Q: What are the target and the starting design?

A: The target is an F5/8 type C domain-containing protein from Pirellulaceae, possibly just one domain of it, and the binder is a nanobody.

Target: MRTHALTLAAVILCSTTAMLAADDEAKPLPDNSNGLIKEFPGKLKFTCSSYWPTWGPEKAFDGNPVKSWFTARKDAAAFGTKPWVAVEFPQDVTVRRVTILANREPPWQIGYTILVGRLELLDAKGEVLFHRDDEVGGERMDMEVRPRKPIAGVRTVRFTSHKDEGDQNPYEDVAIGEMMVE

Starting nanobody: QVQLVESGGGLAQAGGSLRLSCAASGRISSDFPIAWFRQPPGKEREFVAAGFWNGDRFYYADSVKGRFTISRDNAKNTVYLQMNSLKPEDTAVYYCAAIERPPDEDPGELSYWGQGTQVTVSS

In silico complex, binder last:
């Protein structure tokens, strides 16, 4: 019956997930060397609508698409809510591209997918500078957004699920593997 | 509360087949994801395949896709891993696992693992 979870990272007591990361058949990682996430080490603020304590919002931004952010139980569009995850930069940035990778975390690959979502680029006042709705759970299991012109003045990048598989797994949650911001 | 026992390992020739079994006892139910992992000699444990007990969708690691198949026998509370076209690289200790998060509490890492069964594939 959880409707809220802390927006800060929980203490991670790793066991099976650390073993799954080694030698697992993770999909090739996209090159994130030019990403804005890496430009502000220790200065980013990660937030979300909800999470399980060992799968907090920071997992969507850690450069590892097989370690995902997972929502809390019933925080899914399938149950009438709007699950979301976001990163806030310490200063205004110019965004040229956002790539969202669908959940690939073993053994949770089936039934936890966000199918359609909305990307929003927000200014320091929280006003929407740019948005795009698109499929993320398609064949490539990603969503790529390239505005025609770079979007300046961005403080927050937020992704929200509009359609997902949250009612197709016993934990009634959904996940995103990674969000890369360039 | 759940105990998992793997069986069916052994020695196989390259190109051969083996079928592993994972028998579960206790309260394992349709709510549990069921997965197979393996640990090759001198390497960390790696993911092989997964699905839900009552689901008909399965996910396979790329290295085994098309060669390995999960099936189950609900009456025996047992999951199988059919391994065809075996390669020396498939040599490993194979584990089945049932992973559960409490539905309304801190998820913790409630995991149930068998003790493993050795598979050795020679040329």
């Amino acid at each position: 019956m959880r409707t809220h979870a802390l927006t800060l990272a929980a203490v991670i007591l790793c066991s099976t997930t650390a073993m799954l990361a080694a030698d697992d058949e993770a999909k090739p990682l996209p090159d994130n060397s030019n990403g804005l996430i890496k430009e502000f080490p220790g200065k980013l603020k990660f937030t979300c609508s909800s999470y399980w304590p060992t799968w907090g919002p920071e997992k969507a931004f850690d450069g590892n698409p097989v370690k995902s952010w997972f929502t809390a139980r019933k925080d899914a569009a399938a149950f009438g809510t709007k699950p979301w995850v976001a990163v806030e930069f310490p200063q205004d940035v110019t965004v040229r591209r956002v790539t969202i990778l669908a959940n690939r975390e073993p053994p949770w690959q089936i039934g936890y997918t966000i199918l359609v979502g909305r990307l929003e680029l927000l200014d320091a006042k929280g006003e929407v500078l740019f948005h795009r709705d698109d499929e993320v759970g398609g064949e490539r299991m990603d969503m790529e957004v390239r505005p025609r012109k770079p979007i300046a003045g961005v403080r927050t990048v937020r992704f929200t699920s509009h359609k997902d598989e949250g009612d197709q797994n016993p934990y009634e949650d959904v996940a995103i593997g990674e969000m890369m911001v360039e | 509360q759940v105990q998992l026992v793997e069986s069916g390992g052994g020695l196989a020739q390259a190109g051969g087949s083996l079928r592993l079994s994972c028998a579960a006892s206790g309260r394992i139910s349709s709510d549990f994801p069921i997965a197979w992992f393996r640990q090759p000699p001198g390497k960390e444990r790696e993911f092989v395949a997964a699905g839900f007990w009552n689901g008909d969708r399965f996910y396979y690691a790329d290295s085994v896709k098309g060669r390995f198949t999960i099936s189950r026998d609900n009456a025996k509370n047992t999951v199988y891993l059919q391994m065809n076209s075996l390669k020396p690289e498939d040599t490993a200790v194979y584990y089945c696992a049932a992973i559960e998060r409490p539905p309304d509490e801190d998820p913790g890492e409630l995991s149930y693992w068998g003790q493993g069964t050795q598979v050795t594939v020679s040329s």

Positions run sequentially along each chain, with no antibody numbering scheme. Every structure and binding effect here is a computed estimate that only experiments could confirm.

Q: How does the nanobody sit?

A: It lies across target loops rich in aromatic residues and prolines. In CDR1, D31 touches target P170 and P33 meets target W108. In CDR2, A50 rests on target P107, F52 on target I110, Y112, N169 and P170, and Y59 on target Q109 and I110, while R57 forms a salt bridge with target E165. In CDR3, I99 covers target P107 and W108, and R101 reaches among target W52, W55 and Y171 to pair with target D173. Framework F47 meets target P106 and Q109, and F37 touches target L20.

Q: Each trial starts from the parent sequence, the best design so far. What does D31->E do?

A: It ranks about level with the parent. The longer acid touches target P170 just as aspartate does. The pose shifts and a few contacts elsewhere drop away, so the extra reach brings no evident benefit here.

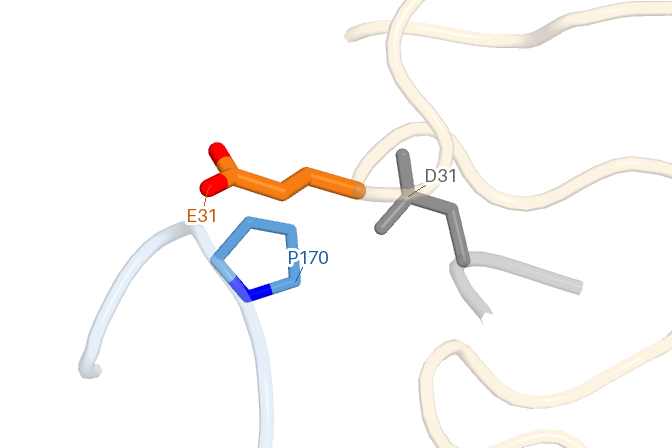
D31->E beside target P170, with the old side chain in gray, the new one in orange and target residues in blue. Here and below, any dashes link polar atoms that lie close in one sampled model; the text follows the consensus of the predictions, so the two can differ.

Q: And R101->L?

A: The variant is predicted to bind far more weakly, and the model cannot place it reliably. Arginine lies against target W52, W55 and Y171 and ends in a salt bridge with target D173. Leucine is shorter and uncharged, so it probably fails to satisfy a site that combines aromatic walls with an acid.

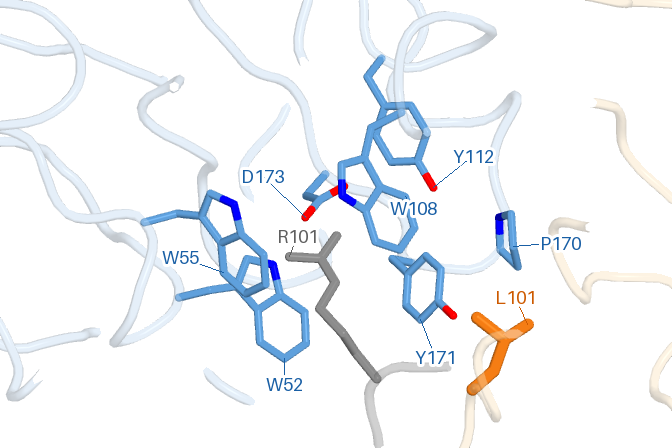
R101->L overlaid on the parent's pose, among target W52, W55, Y171 and D173.

Q: What about A50->G?

A: Predicted binding is essentially unchanged. Alanine's methyl group rests on target P107, whereas glycine makes no lasting contact in the shifted pose. That small contact seems dispensable.

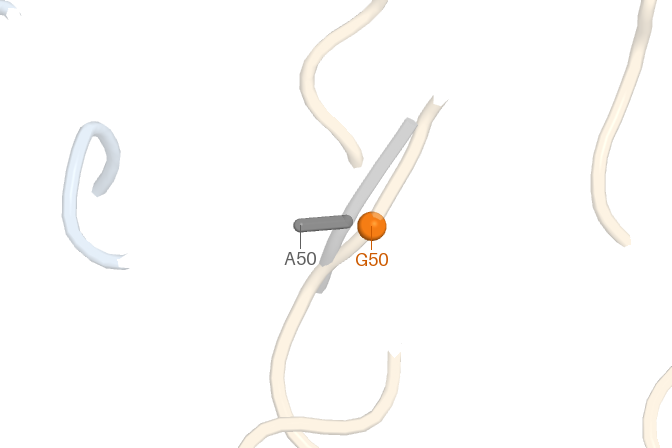
A50->G with the old binder laid onto the new pose and no target residue near enough to draw.

Q: How does D104->W fare?

A: It is strongly disfavored by the calculation. This CDR3 aspartate has no stable target contact, yet tryptophan leaves the complex without a dependable pose. The contacts don't explain this; the bulky ring may disturb the loop's shape.

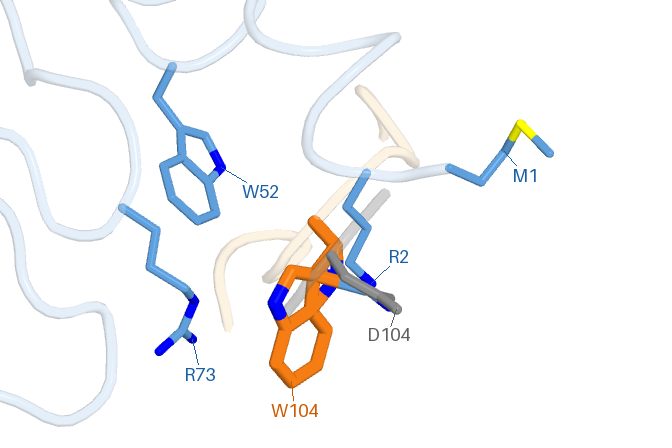
D104->W with target M1, R2, W52 and R73.

Q: What happens with D31->E, F52->W, R101->K and P107->E together?

A: The combination is predicted to bind more tightly and becomes the parent sequence. The binder's W52 keeps phenylalanine's contacts, extends to target W108 and Y171, and hydrogen bonds to the backbone of target I110, which a phenyl ring cannot do. K101 retains the aromatic contacts and the salt bridge to target D173, adding target W108. E31 gains a backbone hydrogen bond with target Y171, while binder position 107 goes from grazing target P53 to no lasting contact.

The larger ring is a plausible contributor, but the pose also shifts and no single edit can take the credit.

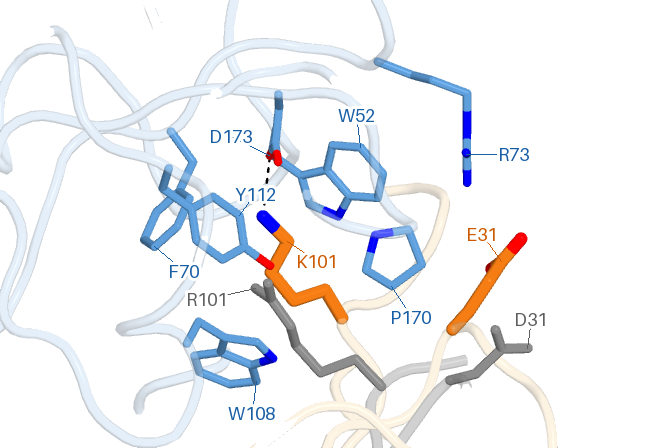
R101->K and D31->E with target W52, R73, W108, P170 and D173.

Q: What does W52->M do in the binder?

A: It ranks lower. Methionine keeps target N169 and P170 but loses target W108, I110, Y112 and Y171, along with the hydrogen bond. A slim, flexible chain apparently cannot cover this patch as a broad indole ring does.

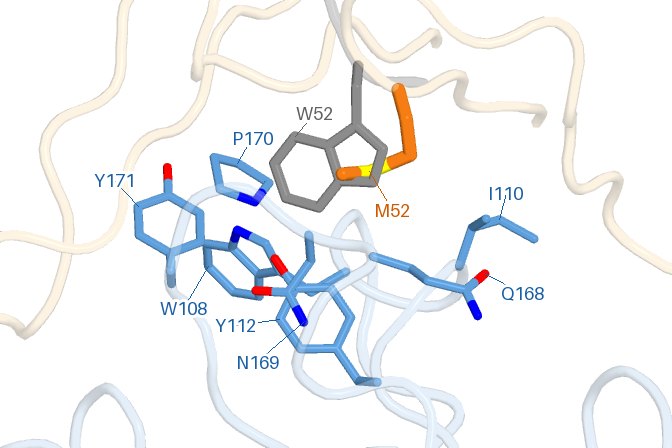
Binder W52->M with target W108, I110, Y112, N169, P170 and Y171.

Q: How about Y59->H, K101->W, E105->Y and E109->Y?

A: By the model, this variant is much less likely to bind, and no convincing pose emerges. In the parent, Y59 lies on target D24, Q109 and I110, E105 meets target P53, and E109 brushes target W108. Tryptophan at 101 removes the positive partner of target D173, echoing the leucine trial, though any of these edits could contribute.

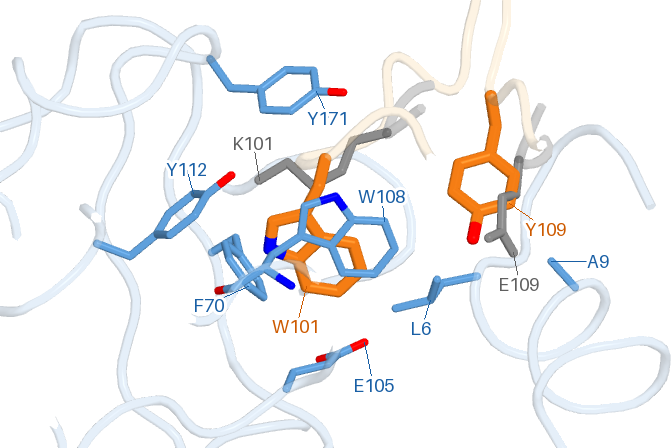
K101->W and E109->Y overlaid on the parent's pose, with target F70, W108, Y112 and Y171.

Q: And R57->G, I99->P, E105->I and G108->S?

A: Together they are predicted to diminish binding sharply, leaving the placement unresolved. Glycine removes the side chain that touches target I110, pairs with target E165 and hydrogen bonds to target Q168. Proline replaces the isoleucine covering target P107 and W108 and may distort CDR3. Neither can be separated from the edits at E105, which meets target P53, and G108, which has no regular contact.

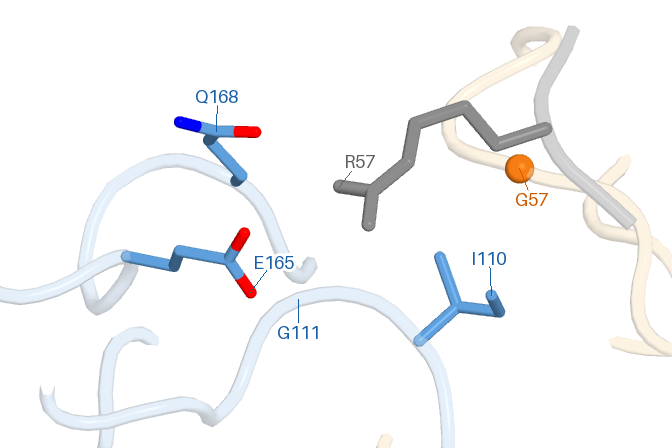
R57->G overlaid on the parent's pose, with target I110, G111, E165 and Q168.

Q: What comes of D106->P?

A: The calculation has no real preference, so the parent stays. Aspartate has no lasting contact, and proline only grazes target T54. As the pose shifts, binder K101 and P103 gain contacts with target W52 while binder P102 loses its hold on target W52 and W55. These exchanges may cancel out.

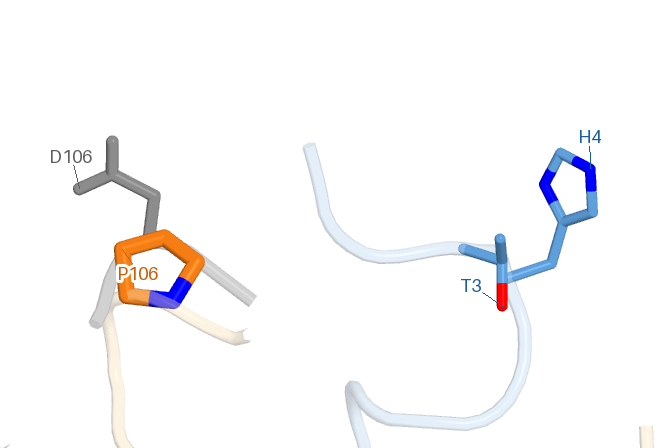
D106->P with target T3 and H4.

Q: What about G108->H?

A: It is favored by the calculation and is carried forward. Neither glycine nor histidine makes a consistent target contact, and the shifted pose loses the contact between binder Y59 and target D24. The contacts leave the gain unexplained, though replacing a flexible glycine might steady CDR3.

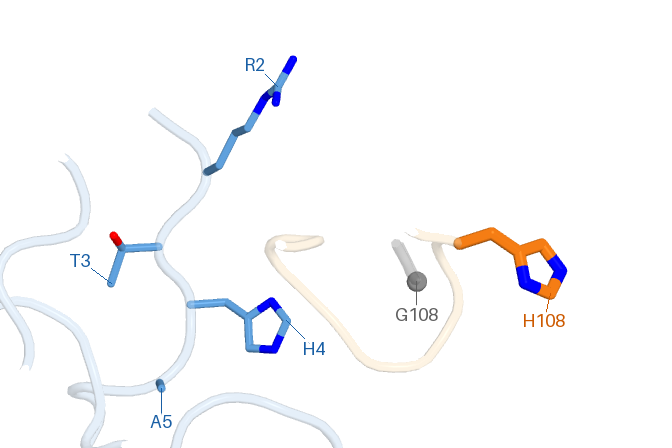
G108->H with target R2, T3, H4 and A5.

Q: How does P102->D turn out?

A: The model predicts weaker binding. Proline rests against target W55 and makes a backbone hydrogen bond with target W52, while aspartate merely brushes target W52. New contacts elsewhere, including binder E109 on target W108, do not compensate. A rigid, nonpolar ring probably suits these tryptophans better than an acid.

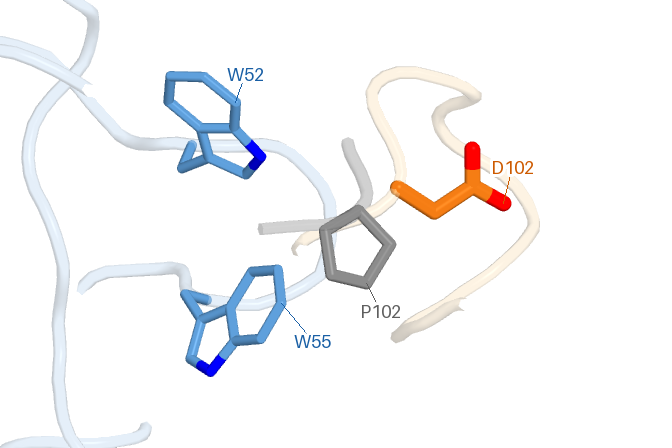
P102->D beside target W52 and W55.

Q: And I99->P, K101->Y, D104->I and E109->D?

A: This set ranks far lower, with no trustworthy pose. D104 and E109 make only glancing contacts in the parent, but I99 covers target P107 and W108, and K101 pairs with target D173. Tyrosine cannot supply that charge. This fits the other uncharged replacements at 101, without proving which edit is responsible.

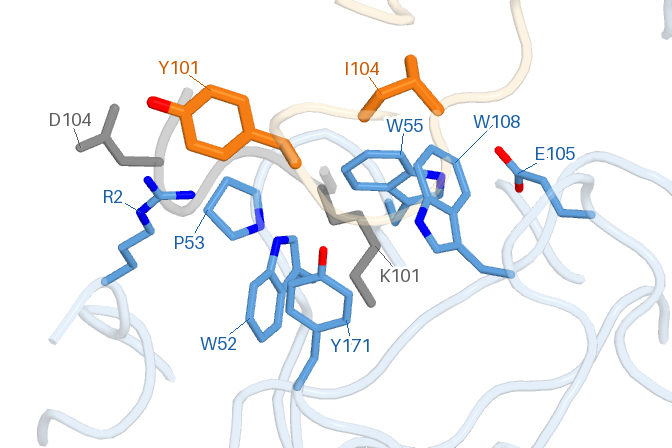
K101->Y and D104->I overlaid on the parent's pose, with target W52, P53, W55, W108 and Y171.

Q: What do P33->M, I99->R, E100->F and K101->M do?

A: They are heavily disfavored by the calculation, which finds no settled arrangement. Binder P33 and I99 both rest on target P107, and E100 skims target W108 and Y171. Arginine would bring charge to a nonpolar patch, while methionine at 101 approximates lysine's length without its charge. Either could hurt, but the effects are entangled.

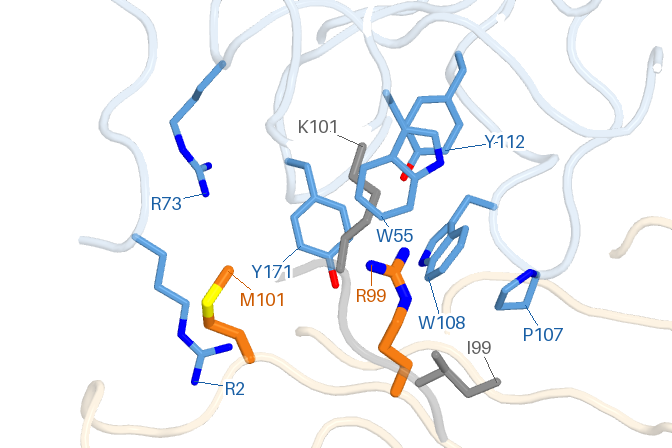
I99->R and K101->M overlaid on the parent's pose, with target W55, P107, W108 and Y171.

Q: What about A50->I, Y59->V, E100->V and E105->Q?

A: Predicted binding falls steeply, and the pose is undetermined. Isoleucine might crowd target P107 where alanine fits, and valine lacks the tyrosine ring that spans target Q109 and I110. The lighter contacts of E100 and E105 may change too, so the cause stays open. Keeping K101 is evidently not enough.

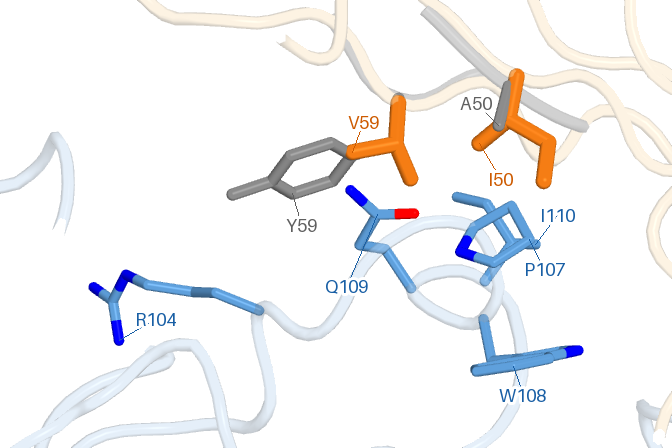
Y59->V and A50->I overlaid on the parent's pose, with target P107, W108, Q109 and I110.

Q: How does P33->V fare?

A: It is predicted to boost binding and joins the parent sequence. Proline here contacts only target P107, while valine also reaches target W108. Binder E31 gains a salt bridge with target R73 and packing against target Y171, and binder F47 picks up target P107, although P102 loses its backbone hydrogen bond. The small branched side chain may seat CDR1 more snugly.

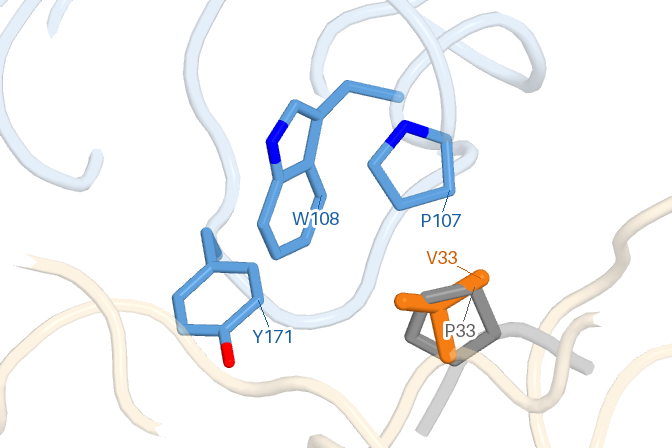
P33->V with target P107, W108 and Y171.

Q: And F58->Y?

A: It is about as likely to bind as the parent, by the model, and is not kept. The pose shifts, but both rings only skim target I110, and the added hydroxyl finds no evident partner.

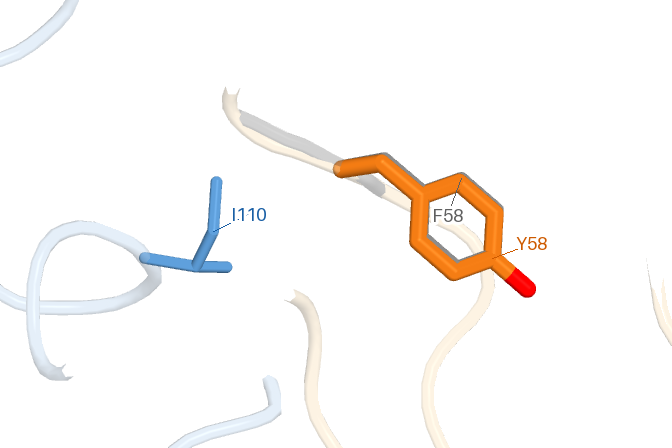
F58->Y beside target I110, with the old binder laid onto the new pose.

Q: What does E105->S do?

A: The ranking hardly moves, so glutamate stays. Serine has only a faint contact with target P53, where glutamate packs more fully. Binder H108 gains contact with target W55, and K101 loses a hydrogen bond to target Y112. The acid at 105 appears unnecessary.

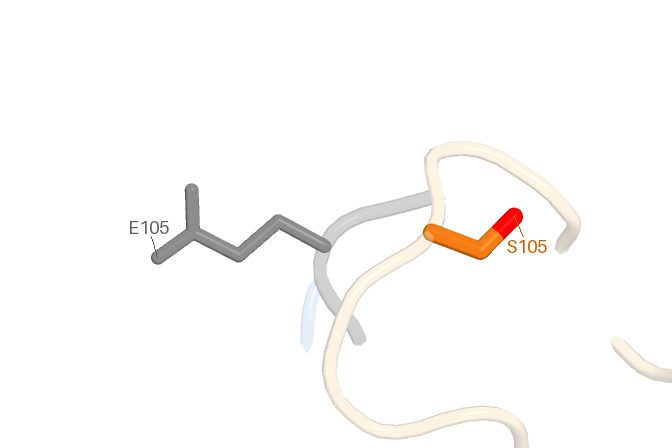
E105->S with the old binder laid onto the new pose and no target residue near enough to draw.

Q: Which design is best overall?

A: The one carrying D31->E, P33->V, F52->W, R101->K, P107->E and G108->H. It ranks far higher than the start, and its predicted interface is confident.

Final nanobody: QVQLVESGGGLAQAGGSLRLSCAASGRISSEFVIAWFRQPPGKEREFVAAGWWNGDRFYYADSVKGRFTISRDNAKNTVYLQMNSLKPEDTAVYYCAAIEKPPDEDEHELSYWGQGTQVTVSS

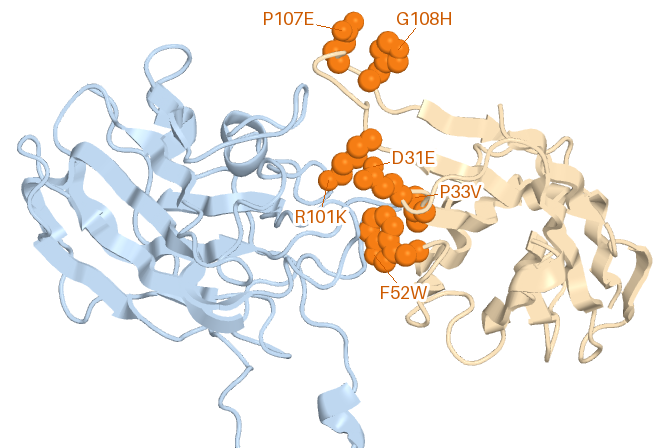
The whole final complex, with the target pale blue, the binder pale orange and side chains that differ from the start as orange spheres.

Q: What does this target want from a binder?

A: The predictions favor a long, positive side chain at binder position 101, lying among the target's aromatic rings and pairing with target D173. At binder position 52 they favor tryptophan, spanning the target's I110 and P170 loops and donating a hydrogen bond. Valine suits position 33, against target P107 and W108, and proline suits 102, against target W55.

The best model also uses E31 against target R73, R57 against target E165, and F47, Y59 and I99 along target P106 to I110, though their individual contributions are not established. Histidine is favored over glycine at binder position 108 for unclear reasons, while positions 50, 58, 105 and 106 tolerate the single edits tried.

The predictions argue against an uncharged residue at 101, methionine at 52, aspartate at 102 and tryptophan at 104. The last shows that even a position with little target contact can matter to the modelled complex.